Fitting a nanobody to a cyanobacterial DUF952 protein

How can one binder suit a surface that mixes acidic, basic and aromatic side chains? That is the problem posed by this site on a DUF952 domain-containing protein from Cyanophyceae. Burying its nonpolar parts can help binding, but charges and polar groups that lose their water need new partners. Every structure and outcome here is a computed prediction, untested in the laboratory.

Target sequence: MLFHIVESTNWAAAKERGMYEPDSLAAEGFIHLSKEQQVSGTVERFYKGRSDLVILEIDPKLLQASLCYDQVPGHGVFPHLYGPLNLEAVVRVWTIDSFFDSLNQHK

Starting nanobody sequence: QVQLQESGGGLVQAGGSLRLSCAKSGRDSSSYNMGWFRQAPGKEREFVAAIILIGDRTNYADSVKGRFTILRDKGMNTAYLQMNSLEPEDTAVYYCAAVEPGGSFSRNSAFWGQGTQVTVSS

Computed backbone of the complex, before any changes:
Amino acid sequence: MLFHIVESTNWAAAKERGMYEPDSLAAEGFIHLSKEQQVSGTVERFYKGRSDLVILEIDPKLLQASLCYDQVPGHGVFPHLYGPLNLEAVVRVWTIDSFFDSLNQHK
Amino acid sequence: QVQLQESGGGLVQAGGSLRLSCAKSGRDSSSYNMGWFRQAPGKEREFVAAIILIGDRTNYADSVKGRFTILRDKGMNTAYLQMNSLEPEDTAVYYCAAVEPGGSFSRNSAFWGQGTQVTVSS
Repeated sequence: MLFHIVESTNWAAAKERGMYEPDSLAAEGFIHLSKEQQVSGTVERFYKGRSDLVILEIDPKLLQASLCYDQVPGHGVFPHLYGPLNLEAVVRVWTIDSFFDSLNQHK
Repeated sequence: QVQLQESGGGLVQAGGSLRLSCAKSGRDSSSYNMGWFRQAPGKEREFVAAIILIGDRTNYADSVKGRFTILRDKGMNTAYLQMNSLEPEDTAVYYCAAVEPGGSFSRNSAFWGQGTQVTVSS
């Protein structure tokens, strides 16, 4: 499973539109995703202390756009989605707290 | 802490040119993705141009493609926006943005400048 961190209001707007196309897709050419083990680092670097976020759990087999694993200089290999996120690929939505509580219960 | 300082805005006649500069200071890192956004009165902020470290790629909004060029000073933390063939519709406050690799250009995960006004008169 892959993961994406997004503001709750932006996710709500995407559900109304039927597709997720963040501004960063236009700017960067891709949507930044995380492997499970990368979510903690991404929250710490960019989203520390935020409560207005959700984490999208994504099945990569259901993605319509091209998925590539790109070297991010100084930070390792990350999954990048080169196009819009089709909502059928989102299989679960977590709060930040519920996501990390789930990880801690699995040791 | 990263700080961004825009410069080079001003008043210009339609068909003219301007070059915006954005100097990044604070943390000593040359690996930031950098971009330009703009906001006209009564409109939402919109993407203009970005330069991305992965593949040294550039991206442009369709409305500026062929007229604007984003450039970066290698080893220096400065991005430029060369704006040619300016039109009155390009009038806006232009904001520089910088984000660490792995982050996204968003209000909360990027660093933003204070903005510089560009006014294109007919």

Numbering runs sequentially along each chain, without an antibody scheme. At the start, the binder's framework and CDR2 loop meet the target helix bearing Ala26, Ala27 and Glu28, while its CDR3 loop reaches target His32, Arg45, Phe46 and Arg50. All substitutions are in the binder, and each variant is made from and compared with the best design so far.

What comes of changing arginine 57 to asparagine and serine 109 to threonine? Arg57, in CDR2, grazes target Glu28, Phe30 and Tyr82, while Ser109, in CDR3, rests on target Phe46.

Result: The variant scores about level with the start and is not kept. Asn57 finds no lasting partner. Thr109 lies against target Tyr47 and hydrogen-bonds to it through the backbone, but binder Gly102 loses its bond to target His32. Gains and losses may cancel.

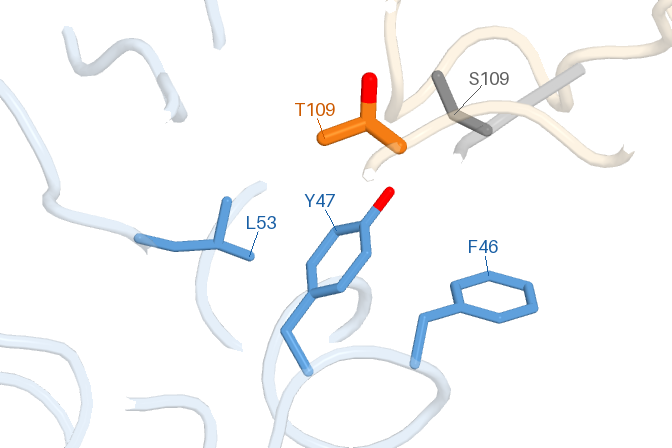
Serine 109 to threonine near target Phe46, Tyr47 and Leu53, with the old side chain gray, the new one orange and target residues blue. Each close-up shows one of several predicted models, with close polar atoms joined by dashes; the discussion ignores those that don't recur across predictions.

How does glycine 103 to phenylalanine fare? This CDR3 glycine only brushes target Glu28 and Phe46.

Result: Predicted affinity hardly moves, and the starting design stays. The new ring settles against target Thr42, Phe46 and Tyr47, and binder Ser109 gains a hydrogen bond to that tyrosine. The contacts do not explain why this brings no benefit.

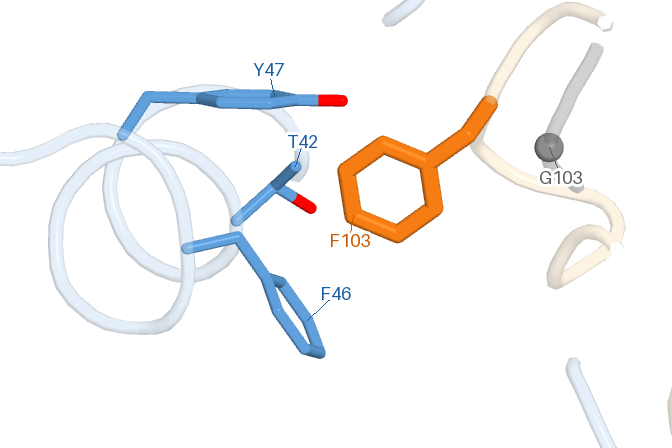
Glycine 103 to phenylalanine, with target Thr42, Phe46 and Tyr47.

What about asparagine 108 to phenylalanine? This CDR3 asparagine leans on target Arg50.

Result: The substitution is predicted to boost binding and is carried forward. Phe108 spreads across target Glu7, Tyr47, Arg50, Asp52 and Leu53. Binder Gly103 gains a backbone hydrogen bond to target His32 and framework Phe37 meets target Asp23, although binder Arg107 comes near the similarly charged target Arg50. The tyrosine, leucine and carbon stems of the charged residues probably offer a surface that a nonpolar side chain covers better than an amide.

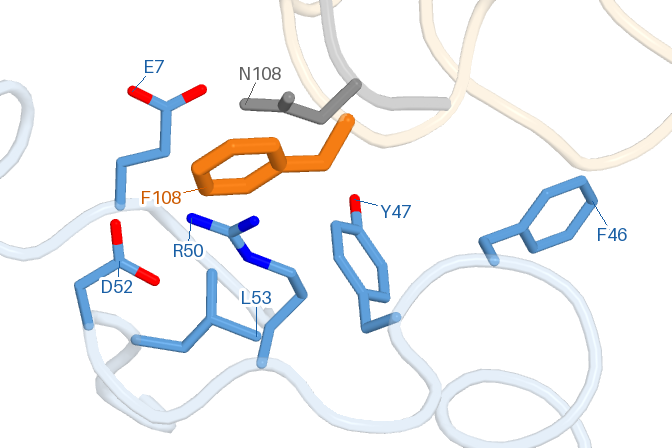
Asparagine 108 to phenylalanine, with target Glu7, Tyr47, Arg50, Asp52 and Leu53.

What follows from asparagine 59 to threonine with phenylalanine 105 to proline? Asn59, in CDR2, touches target Ala27 and hydrogen-bonds to its backbone. Phe105, in CDR3, covers target Ala27 and Glu28.

Result: The variant is far less likely to bind, by the model, and is dropped. It cannot be placed reliably on the target. Threonine may be too short for the hydrogen bond, and proline removes the aromatic ring while constraining the loop. Either could be responsible.

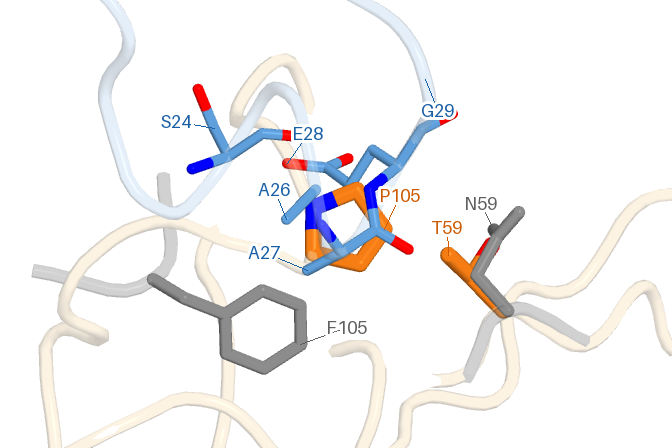
Asparagine 59 to threonine and phenylalanine 105 to proline, laid onto the earlier design's pose beside target Ala26, Ala27 and Glu28.

How does serine 109 to threonine do alone? The serine now sits against target Phe46 and Tyr47.

Result: Predicted affinity falls, so serine stays. Thr109 touches the same rings, but binder Phe108 loses contact with target Tyr47 and Asp52. The extra methyl may nudge this neighbor aside, a cost that need not have arisen earlier, when position 108 was asparagine.

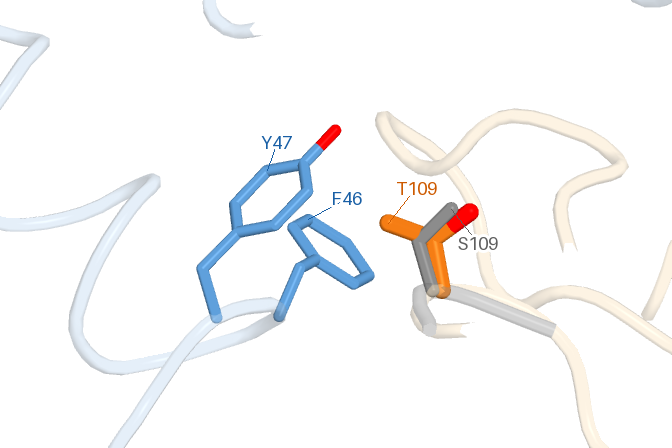
Serine 109 to threonine, with target Phe46 and Tyr47.

What happens with asparagine 33 to arginine? This CDR1 residue makes only glancing contact with target Glu28.

Result: The variant scores far below the best design so far and is set aside, with no trustworthy bound arrangement. Arginine could in principle pair with the glutamate, but its long side chain may not fit here.

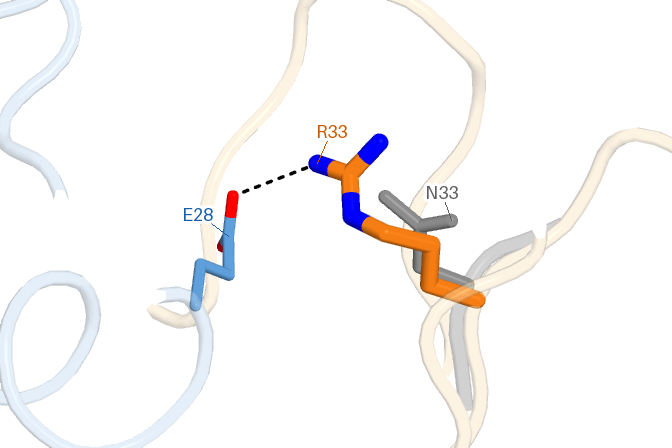
Asparagine 33 to arginine, with target Glu28.

What is the effect of serine 106 to asparagine with phenylalanine 108 to isoleucine? In CDR3, Ser106 skims target Tyr47, while Phe108 covers target Glu7, Tyr47, Arg50, Asp52 and Leu53.

Result: Predicted affinity rises, and both substitutions are kept. Asn106 hydrogen-bonds to target Tyr47, and Ile108 retains contact with target Glu7, Tyr47 and Arg50. Binder Arg107 reaches target Glu7 and the backbone of binder Phe105 bonds to target Glu28, while binder Gly102 and Gly103 let go of target His32. The longer polar side chain and smaller nonpolar one may fit better together, but their contributions cannot be separated.

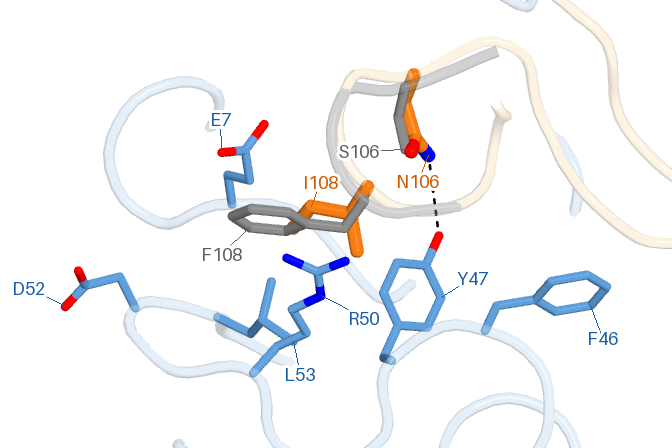
Serine 106 to asparagine and phenylalanine 108 to isoleucine, with target Glu7, Tyr47, Arg50 and Leu53.

Where does glycine 102 to tyrosine lead? This CDR3 glycine lies loosely against target His32, Arg45, Phe46 and Val72.

Result: The substitution is predicted to diminish binding and is not kept. Tyr102 hydrogen-bonds to target Arg45 and nestles among target Phe46, Val72, His75 and Phe78. However, binder Pro101 loses its backbone hydrogen bond to that arginine, suggesting that the ring fits at the expense of the loop's position.

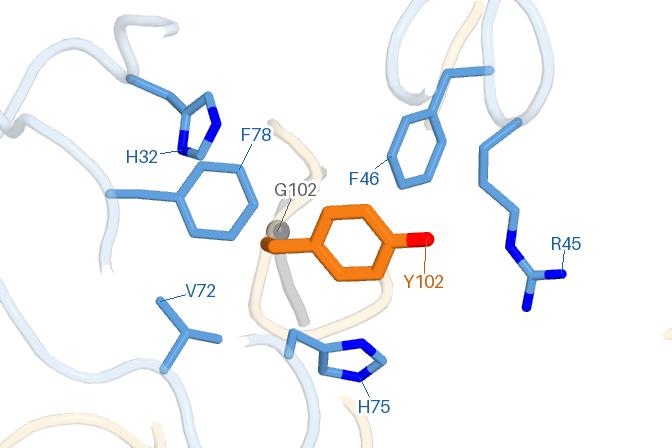
Glycine 102 to tyrosine, with target Arg45, Phe46, Val72, His75 and Phe78.

How about phenylalanine 105 to histidine with isoleucine 108 to valine? Phe105 covers target Ala27 and Glu28 and bonds to the latter through its backbone. Ile108 rests on target Glu7, Tyr47 and Arg50.

Result: Predicted affinity falls sharply, no dependable complex emerges, and the pair is discarded. Histidine is more polar than phenylalanine and valine is smaller than isoleucine, so nonpolar contact may suffer at either position.

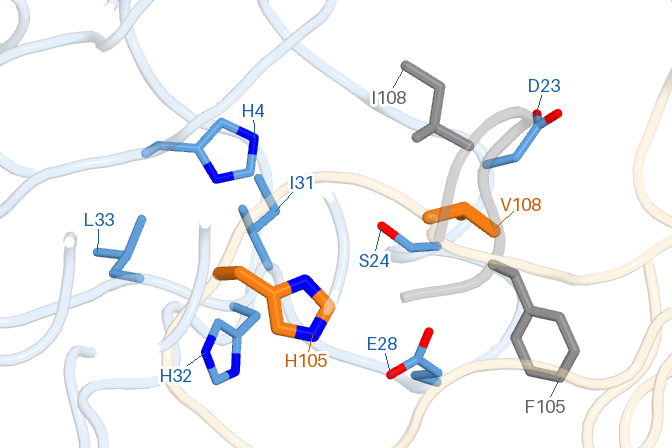
Phenylalanine 105 to histidine and isoleucine 108 to valine, laid onto the earlier design's pose near target Asp23, Ser24, Glu28 and His32.

What does serine 104 to glycine do? This CDR3 serine lightly touches target Ser24, Glu28 and His32.

Result: The variant scores above the best design so far and replaces it. Gly104 makes the same faint contacts, but binder Gly102 and Gly103 regain their backbone hydrogen bonds to target His32, while binder Phe105 loses its bond to target Glu28. Glycine permits backbone angles that other residues resist, which probably helps the loop turn against the histidine.

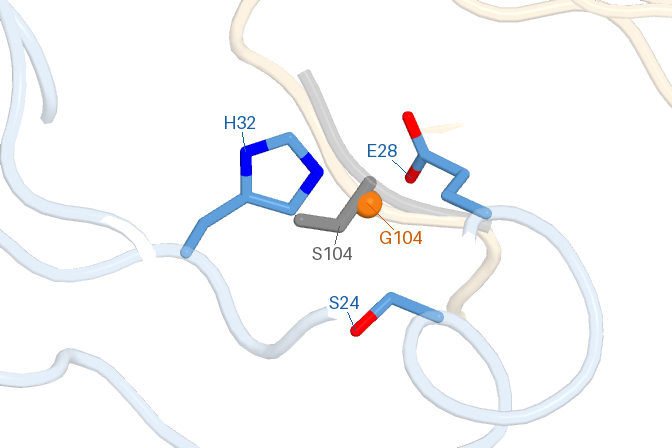
Serine 104 to glycine, with target Ser24, Glu28 and His32.

What comes of proline 101 to leucine with arginine 107 to glutamine? In CDR3, the backbone of Pro101 bonds to target Arg45, and Arg107 now forms a salt bridge with target Glu7.

Result: By the model, this variant is much less likely to bind, and it is dropped. Leu101 keeps the backbone bond, but neutral Gln107 only grazes target Glu7, and binder Asn59 no longer rests on target Ala27. Losing the charge pair, proline's stiffness or both could account for the decline.

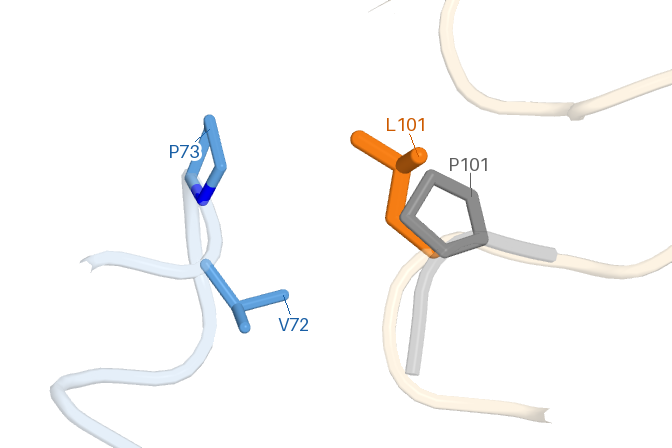
Proline 101 to leucine, with target Val72 and Pro73.

How do glycine 103 to arginine and glycine 104 to alanine fare together? Gly103 bonds through its backbone to target His32, and Gly104 brushes target Ser24, Glu28 and His32.

Result: The pair is predicted to diminish binding greatly and is not kept. Arg103 lies on target Phe46 and hydrogen-bonds to target Tyr47, while Ala104 presses on target His32. The backbone bond from position 103 disappears, as do the salt bridges from binder Glu100 to target Arg45 and from the binder's own framework Arg45 to target Asp23. The added side chains seem to reshape the loop and shift the binder.

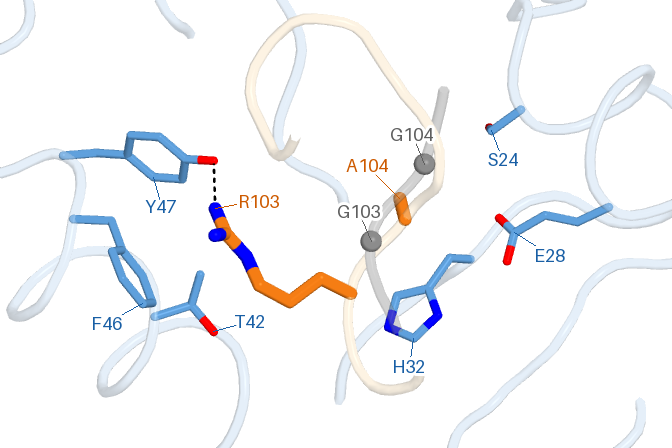
Glycine 103 to arginine and glycine 104 to alanine, with target His32, Phe46 and Tyr47.

What happens with serine 109 to tyrosine? The serine is tucked against target Phe46 and Tyr47.

Result: The variant scores far below the best design so far and is discarded, its placement too uncertain to read. Together with threonine's showing, this suggests little spare room here once position 108 is nonpolar.

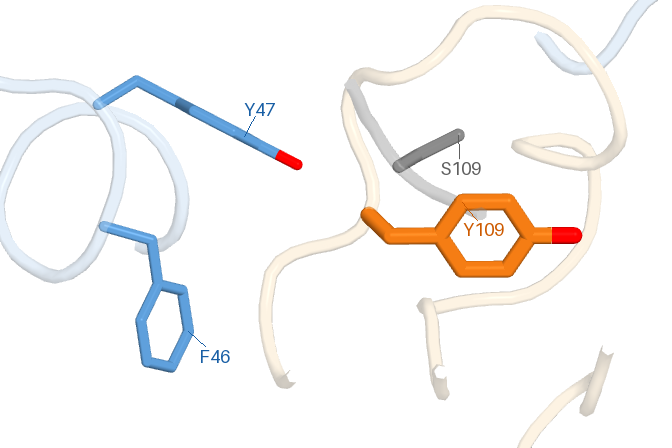
Serine 109 to tyrosine, with target Phe46 and Tyr47.

What about glycine 103 to alanine alone? The glycine's backbone is hydrogen-bonded to target His32.

Result: Predicted affinity falls steeply, with no credible bound structure, so glycine stays. Phenylalanine was tolerated here in the starting design, where this hydrogen bond was absent. The need for glycine may therefore belong to the loop's present shape.

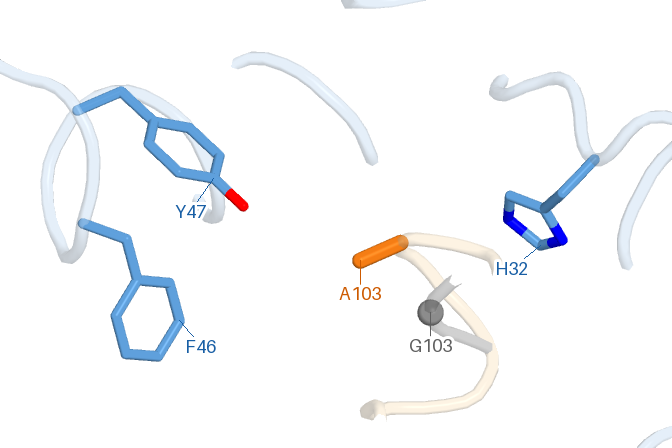
Glycine 103 to alanine, with target His32, Phe46 and Tyr47.

What follows from glycine 102 to proline? This glycine also bonds to target His32 through its backbone.

Result: The variant is far less likely to bind, by the model, and is set aside. Pro102 keeps that bond and reaches target His75 and Phe78, but binder Pro101 and Gly103 lose their backbone bonds to target Arg45 and His32, respectively. The rigid ring probably pulls its neighbors out of line.

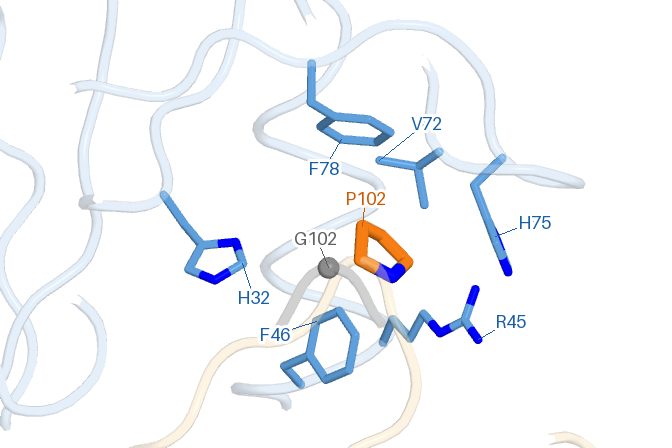
Glycine 102 to proline, with target His32, Arg45, His75 and Phe78.

What is the effect of glycine 102 to leucine with isoleucine 108 to aspartate? Gly102 bonds to target His32, while Ile108 lies on target Glu7, Tyr47, Arg50 and Leu53.

Result: The variant scores far below the best design so far and is not kept. Leu102 retains the backbone bond and meets target Arg45, Phe46, Val72, His75 and Phe78, but binder Pro101 again loses its bond to that arginine. Asp108 forms a salt bridge with target Arg50 yet sits near negatively charged target Glu7, which loses its pairing with binder Arg107. Loop displacement and charge repulsion may both contribute.

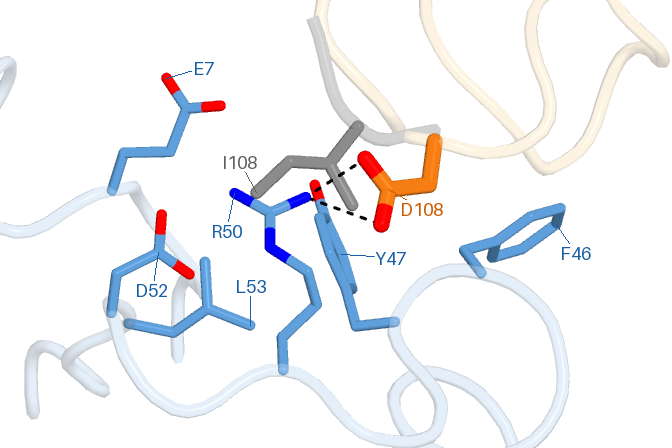
Glycine 102 to leucine and isoleucine 108 to aspartate, shown at position 108 with target Glu7, Tyr47, Arg50 and Leu53.

The best design overall carries serine 104 to glycine, serine 106 to asparagine and asparagine 108 to isoleucine. It scores far above the start, and its predicted interface is moderately confident.

Final nanobody sequence: QVQLQESGGGLVQAGGSLRLSCAKSGRDSSSYNMGWFRQAPGKEREFVAAIILIGDRTNYADSVKGRFTILRDKGMNTAYLQMNSLEPEDTAVYYCAAVEPGGGFNRISAFWGQGTQVTVSS

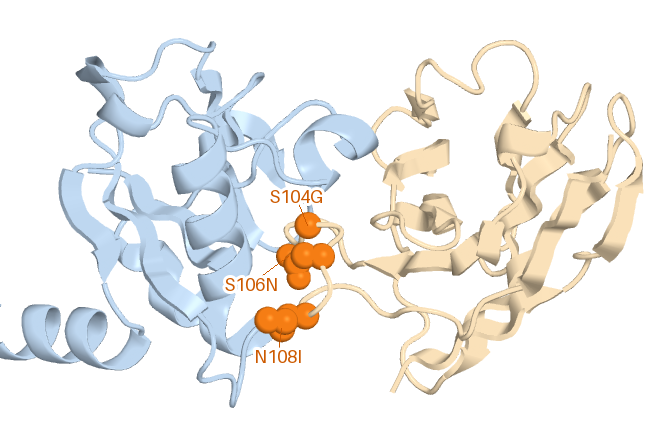
The whole final complex, with the target pale blue, the binder pale orange and side chains that differ from the start as orange spheres.

What does this target want from a binder? The predictions favor glycines at binder positions 102 to 104, letting the backbone of CDR3 bond to target His32 and, through Pro101, to target Arg45. They favor a sizeable nonpolar side chain at 108 over target Tyr47 and Leu53, and a small serine at 109. The best design also has Asn106 bonding to target Tyr47, and binder Glu100, Arg107 and Arg45 pairing with target Arg45, Glu7 and Asp23, respectively. Binder Phe47, Asn59 and Phe105 hold the helix around target Ala27. None of these latter residues was varied alone, so their individual worth is uncertain.

The predictions discourage side chains in the glycine turn, bulk at 109 and arginine at 33. They also warn against adding a charge, as at 108, where a like charge lies beside its intended partner. Extra side-chain contact tends not to pay on this surface when it costs the loop its backbone hydrogen bonds.